Client: The target is a thioredoxin family protein from Peribacillus: MSIHSFSLEQLQQNILDNEIYGIYIYTPICGTCQVASKMLTVVESMLHELKVERIDLNFLPDLANHYKIESVPCFLLFENGTLKERIYAFQSVPDLYTKLNR

My starting antibody Fv, numbered sequentially along each chain, is: VH: QVHLQQSGAELMKPGASVKISCKATGYTFTSYFIEWVKQRPGHGLEWLGEISPRSGRAHYNEKFKGKATFTTDTSSNTAYMQLSSLTSEDSAVYYCSRDAADEGMAYWGQGTSVTVSS VL: DIVMTQATPSIPVTPGESVSISCRSNKSLLDILLNNRLYWFLQRPGQSPRLLIFRASNRFSGVPDRFSGSGSGTAFTLRISRVEAADVGIYFCLQQSWGSATFGAGTKLELK

The predicted pose of the binder on its target:
Amino acid sequence: MSIHSFSLEQLQQNILDNEIYGIYIYTPICGTCQVASKMLTVVESMLHELKVERIDLNFLPDLANHYKIESVPCFLLFENGTLKERIYAFQSVPDLYTKLNR
Amino acid sequence: QVHLQQSGAELMKPGASVKISCKATGYTFTSYFIEWVKQRPGHGLEWLGEISPRSGRAHYNEKFKGKATFTTDTSSNTAYMQLSSLTSEDSAVYYCSRDAADEGMAYWGQGTSVTVSS
Amino acid sequence: DIVMTQATPSIPVTPGESVSISCRSNKSLLDILLNNRLYWFLQRPGQSPRLLIFRASNRFSGVPDRFSGSGSGTAFTLRISRVEAADVGIYFCLQQSWGSATFGAGTKLELK
Repeated sequence: MSIHSFSLEQLQQNILDNEIYGIYIYTPICGTCQVASKMLTVVESMLHELKVERIDLNFLPDLANHYKIESVPCFLLFENGTLKERIYAFQSVPDLYTKLNR
Repeated sequence: QVHLQQSGAELMKPGASVKISCKATGYTFTSYFIEWVKQRPGHGLEWLGEISPRSGRAHYNEKFKGKATFTTDTSSNTAYMQLSSLTSEDSAVYYCSRDAADEGMAYWGQGTSVTVSS
Repeated sequence: DIVMTQATPSIPVTPGESVSISCRSNKSLLDILLNNRLYWFLQRPGQSPRLLIFRASNRFSGVPDRFSGSGSGTAFTLRISRVEAADVGIYFCLQQSWGSATFGAGTKLELK
């Protein structure tokens, strides 16, 4: 999945426009990120109101400092324009569903 | 529902050390940073630093580096701050607070008074 | 280092009046996502600080709409319309980012 040329203005607008929004943070060399992304895709199909943007942190490295992101993979859950939780544990589809069903 | 309960008041002698606790309930402890704040009359609020319960990494205000040390115990959902080599300037109320980046310090403990006698 | 200045240490008010509290920083608080990392708190006597406004203009949950924040960059204002007795206390501004935070000295709101 290619994440490039995504503007910070567009990202902020997407965060503000949605009652529930997610940002999945990864890097290409992250060994667990592909499996986590696949789990997330399944959960997205079950939670129709959840919109998710996948961002390669190498293209927006300042996001790590801004959101206090300590490692990848990381899912940032926003509610009504505000960051509510950082999720690092991608143990199973049921576990992830429970965390994201807000 | 989010609640931060701090340990009780401490009366200490100069040169001693004290450890203050902050027990968190009502949320996932490892998902949020814990901030420490000092309040002396006449000096307002001073940020001491923060710790991630997830990683155990801490950032300190340079002014308090070496004075304050932060730890956490994820099995008891408790954050700790130790103050060393106490002087009268350490007499203050100390707060813990939870931080989630966007909303900042939205949830605060009740404060712990530390008094260092002469 | 970021320095936060609340130039007015005390403001006397009559209930029902509107009041504005100023906060200035020596450096822009606008981050790369165009959010101002500026926060407002009320501390009533004997209580912990209470968050009122986050990111310059967003009211925290449960905060009445007579509190509003404005400003950008280096100059910020908290406005309180129709002041009530429960609004007395000290108002602090705060700048905060990962690994850094600075409070203003506070502005005390007093009833006449």

Where is the site?

Consultant: It spans target helices around L8 and H66, the K68–S71 loop and the T82–R86 strand. Nothing here has been made or measured; all structures and binding effects are predictions.

Client: Does heavy-chain Y32K tend to improve or spoil binding?

Consultant: It is predicted to improve it. In CDR-H1, lysine keeps tyrosine's hydrogen bond to the target's K84 backbone and adds a salt bridge with E85. That charge pairing probably outweighs the lost hydrogen bond between heavy-chain S31 and E85. This mutant becomes the baseline.

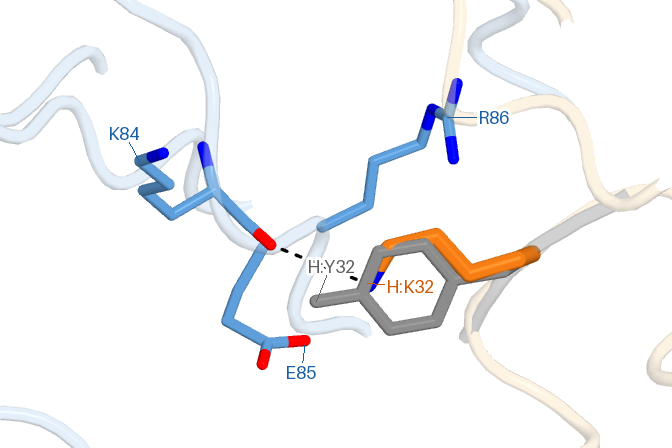
Heavy-chain Y32K beside target K84, E85 and R86, with the old side chain gray, the new one orange and target residues blue. The close-ups each come from a single predicted structure, whose polar contacts are dashed; some don't hold up in repeat predictions, and the text doesn't count them.

Client: Would light-chain R55Y be a gain or a loss?

Consultant: A predicted loss. The CDR-L2 arginine grazes target G81 and T82, while tyrosine only brushes H66. Such faint contacts leave the cause unclear.

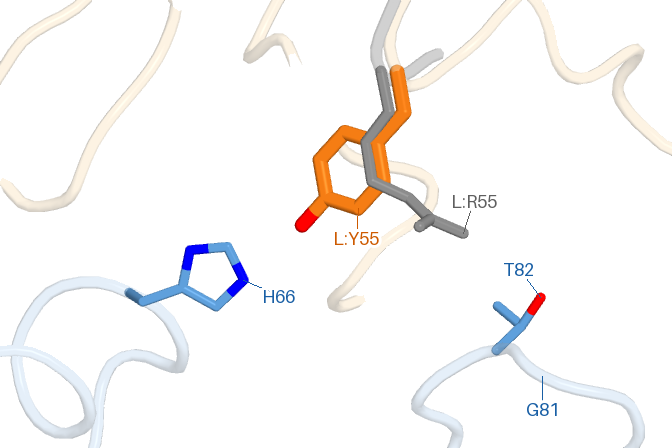
Light-chain R55Y with target H66, G81 and T82.

Client: Briefly: heavy-chain R54Q and binding?

Consultant: Impairs it, as modelled. The CDR-H2 arginine hydrogen-bonds to target S71 and rests against Y88. Glutamine keeps only the packing, so arginine's reach and polar tip seem to matter.

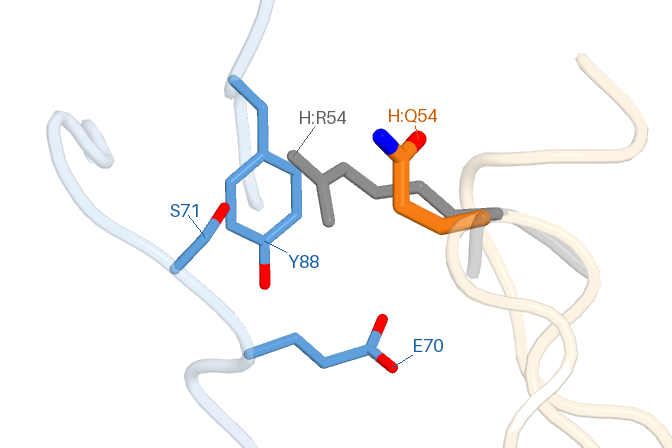
Heavy-chain R54Q with target E70, S71 and Y88.

Client: Does heavy-chain R57K help or hurt?

Consultant: It seems to do neither in the predictions. This CDR-H2 position makes no lasting target contact with either residue, and the charge is unchanged. We keep arginine.

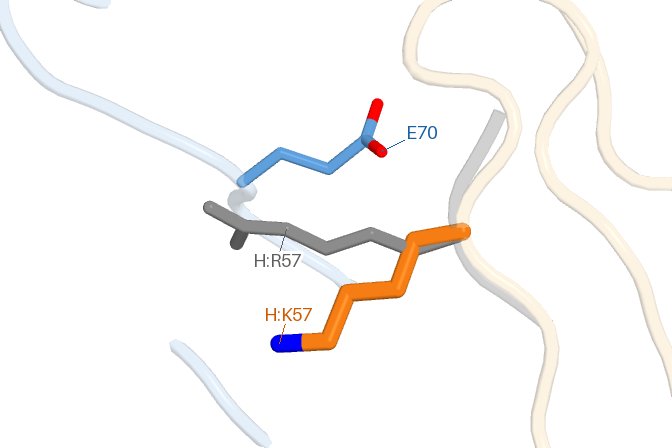
Heavy-chain R57K with target E70.

Client: Is light-chain I32V a gain or a loss?

Consultant: Neither one, as computed. Both residues lie against target D62 from CDR-L1, so isoleucine's extra carbon appears dispensable. The baseline stands.

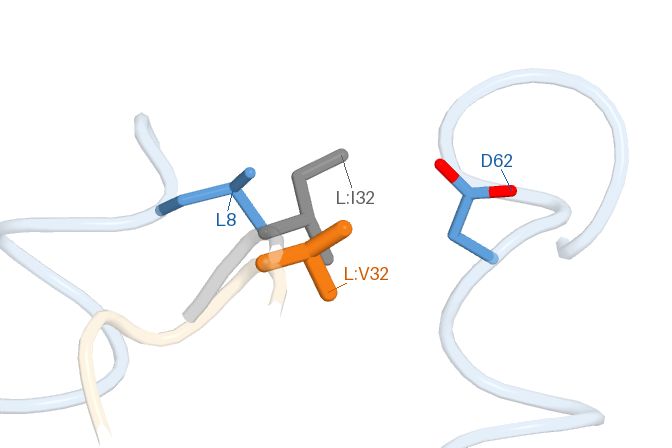
Light-chain I32V with target L8 and D62.

Client: And heavy-chain E50P?

Consultant: It sharply impairs predicted binding. The CDR-H2 glutamate forms a salt bridge with target K68, whereas proline makes no stable contact. Light-chain W98 also loses its packing against target A64, I69 and E70. Both the missing charge and proline's backbone constraints may contribute.

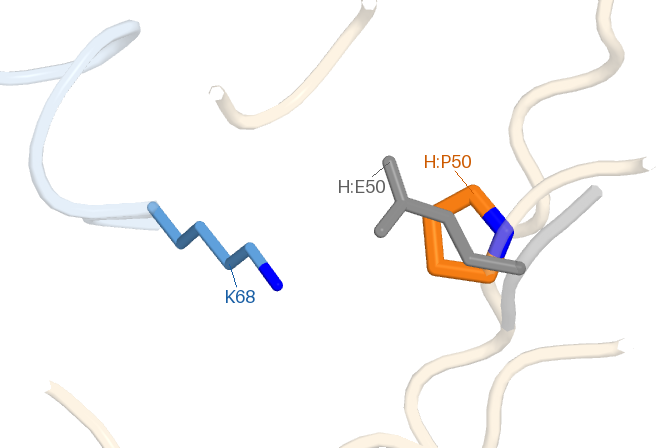
Heavy-chain E50P with target K68.

Client: Does light-chain F54K improve binding or spoil it?

Consultant: It is expected to spoil it. This framework phenylalanine just skims target T82, and lysine hydrogen-bonds to it. The contacts don't explain the decline, but a new hydrogen bond clearly guarantees nothing.

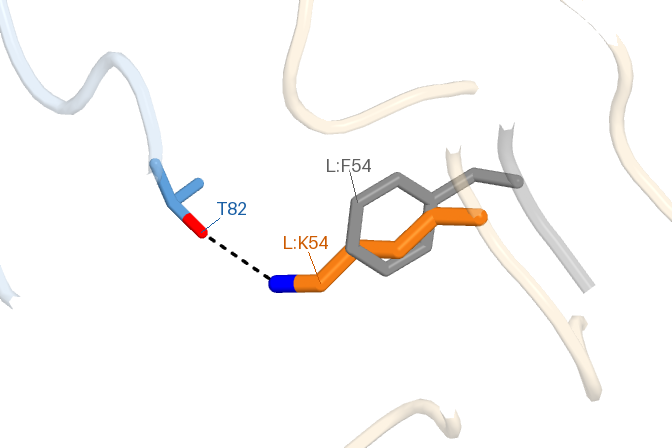
Light-chain F54K with target T82.

Client: Would heavy-chain S55D be a gain or a loss?

Consultant: A large predicted loss. The CDR-H2 serine hydrogen-bonds to target E70. Aspartate instead puts a negative charge beside that acid, and repulsion probably outweighs the contacts gained elsewhere.

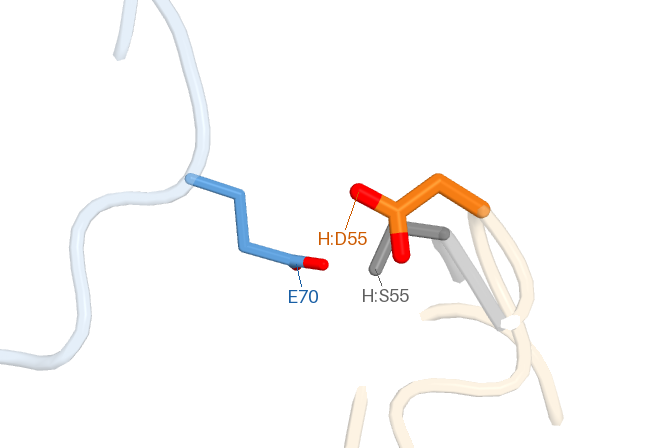
Heavy-chain S55D with target E70.

Client: Briefly: heavy-chain F33W?

Consultant: Impairs modelled binding. The CDR-H1 phenylalanine sits against target K68 and E70. Tryptophan keeps only E70, and light-chain W98 loses touch with target I69 and E70. The larger ring may fit this space poorly.

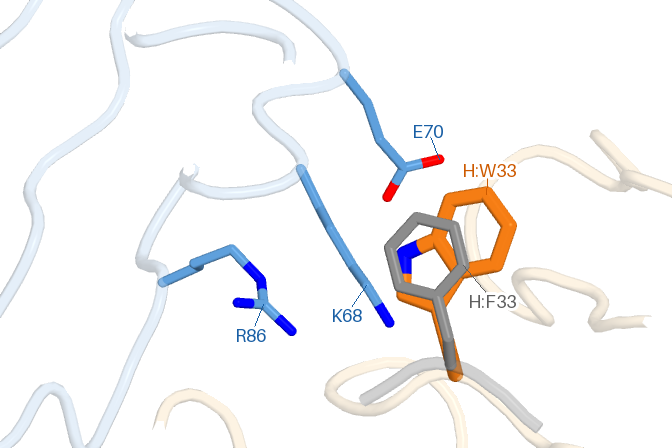
Heavy-chain F33W with target K68, E70 and R86.

Client: Does heavy-chain R54I help or hurt?

Consultant: It is predicted to hurt. Isoleucine gives up both the hydrogen bond to target S71 and the packing against Y88, merely grazing E70. As with glutamine, a shorter, uncharged side chain seems unable to stand in for arginine.

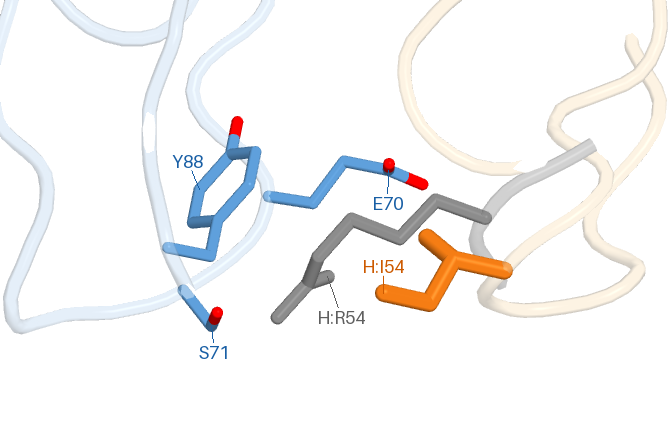
Heavy-chain R54I with target E70, S71 and Y88.

Client: Gain or loss for light-chain L34F?

Consultant: A computed gain. The CDR-L1 leucine hardly reaches target E9 and Q12, while phenylalanine settles against both and L8. Its broad ring likely covers more of that helix. The mutation joins heavy-chain Y32K in the baseline.

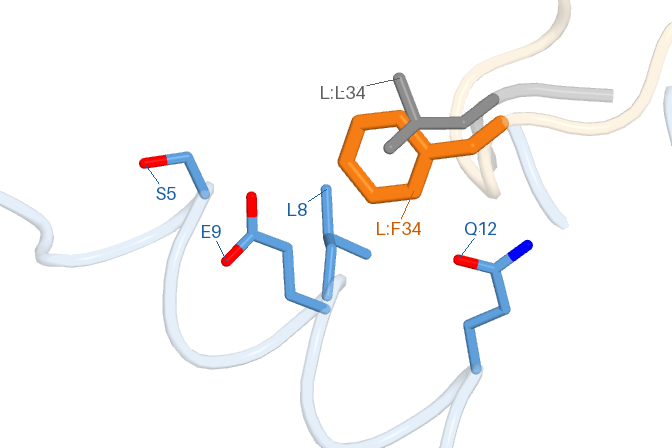
Light-chain L34F with target S5, L8, E9 and Q12.

Client: Heavy-chain S31W and binding?

Consultant: Impairs it, by prediction. The CDR-H1 serine lightly contacts target E85 and R86. Tryptophan leans on target K99 instead, and light-chain I32 loses contact with target L8. Perhaps the bulk shifts how the antibody sits.

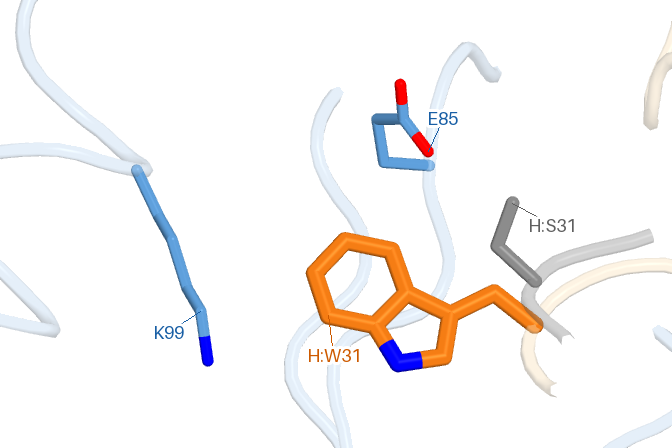
Heavy-chain S31W with target E85 and K99.

Client: Does heavy-chain A101V tend to improve or spoil binding?

Consultant: It improves it in the predictions. From CDR-H3, alanine touches target Y67, while valine also reaches K68, L83 and R86. Light-chain L33 gains contact with target L11 too. Valine probably fills space that alanine leaves empty, and it enters the baseline.

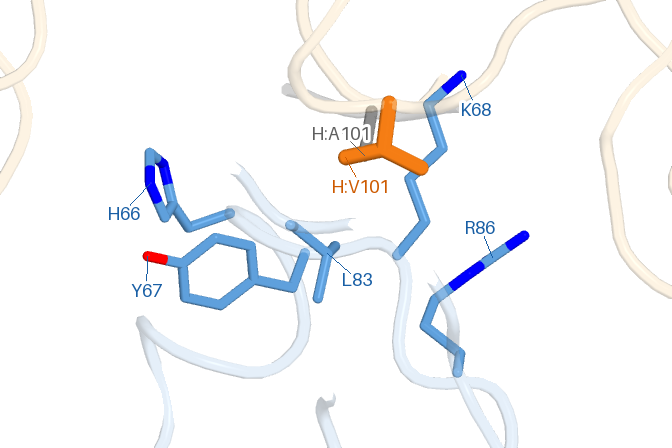
Heavy-chain A101V with target H66, Y67, K68, L83 and R86.

Client: Would heavy-chain F33R be a gain or a loss?

Consultant: A large loss, as modelled. In this baseline, phenylalanine nestles against target K68, E70 and R86. Arginine adds a salt bridge with E70 and a hydrogen bond to the K68 backbone, but brings positive charge near R86. Heavy-chain S31, S55 and D99 lose their bonds to target R86, E70 and K68, respectively. Together with tryptophan's result, this suggests that phenylalanine's size and neutrality suit the spot.

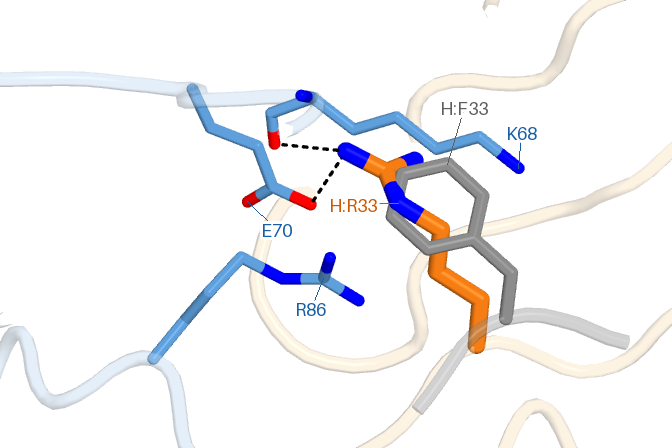
Heavy-chain F33R with target K68, E70 and R86.

Client: Briefly: heavy-chain A100Q?

Consultant: Little predicted effect. The CDR-H3 alanine scarcely meets target L83, while glutamine hydrogen-bonds to the L83 and K84 backbone and packs against K84. However, heavy-chain V101 loses target R86, and light-chain R37 loses its bond to the target's H66 backbone. These changes may cancel, and alanine stays.

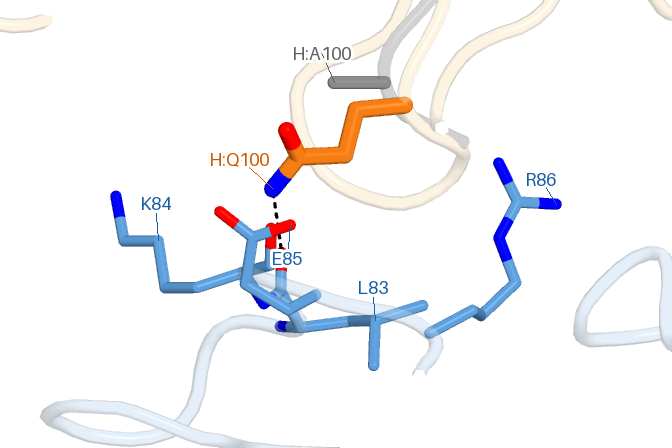
Heavy-chain A100Q with target L83, K84, E85 and R86.

Client: Which design comes out best?

Consultant: The one with heavy-chain Y32K and A101V plus light-chain L34F. Its predicted binding is far better than the starting antibody's, and its interface is modelled with confidence.

Its sequence is: VH: QVHLQQSGAELMKPGASVKISCKATGYTFTSKFIEWVKQRPGHGLEWLGEISPRSGRAHYNEKFKGKATFTTDTSSNTAYMQLSSLTSEDSAVYYCSRDAVDEGMAYWGQGTSVTVSS VL: DIVMTQATPSIPVTPGESVSISCRSNKSLLDILFNNRLYWFLQRPGQSPRLLIFRASNRFSGVPDRFSGSGSGTAFTLRISRVEAADVGIYFCLQQSWGSATFGAGTKLELK

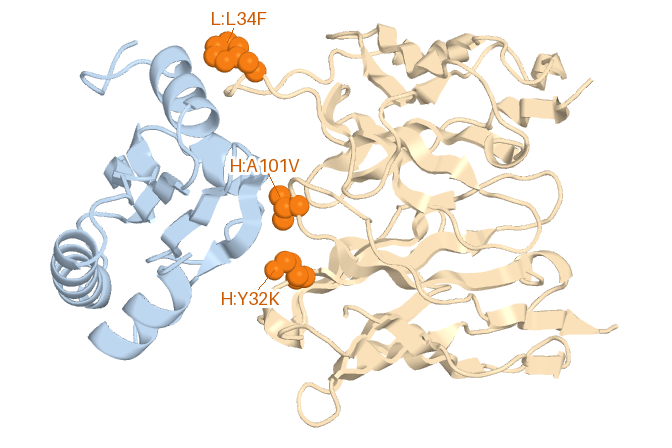
The final complex, with the target pale blue, the binder pale orange and side chains that differ from the start as orange spheres.

Client: So what does this target want from a binder?

Consultant: The predictions favor matched charges and hydrogen bonds along its loop and strand. Heavy-chain acids E35, E50 and D99 pair with target K68, heavy-chain E103 with target K84, and heavy-chain K32 with target E85. Target E70 takes hydrogen bonds from the small heavy-chain S52 and S55, while the long, basic heavy-chain R54 reaches E70, S71 and Y88.

They also favor well-fitted nonpolar side chains: phenylalanine at heavy-chain 33, valine at heavy-chain 101, and light-chain L33 and F34 against the target helix bearing L8. Light-chain W98 covers target A64, N65 and the adjoining loop.

They disfavor an acid beside target E70, a base crowding target R86, proline at heavy-chain 50, tryptophan at heavy-chain 31 or 33, and shorter, neutral residues at heavy-chain 54. Light-chain F54 and R55 also fare better than the replacements tried, despite their modest contacts.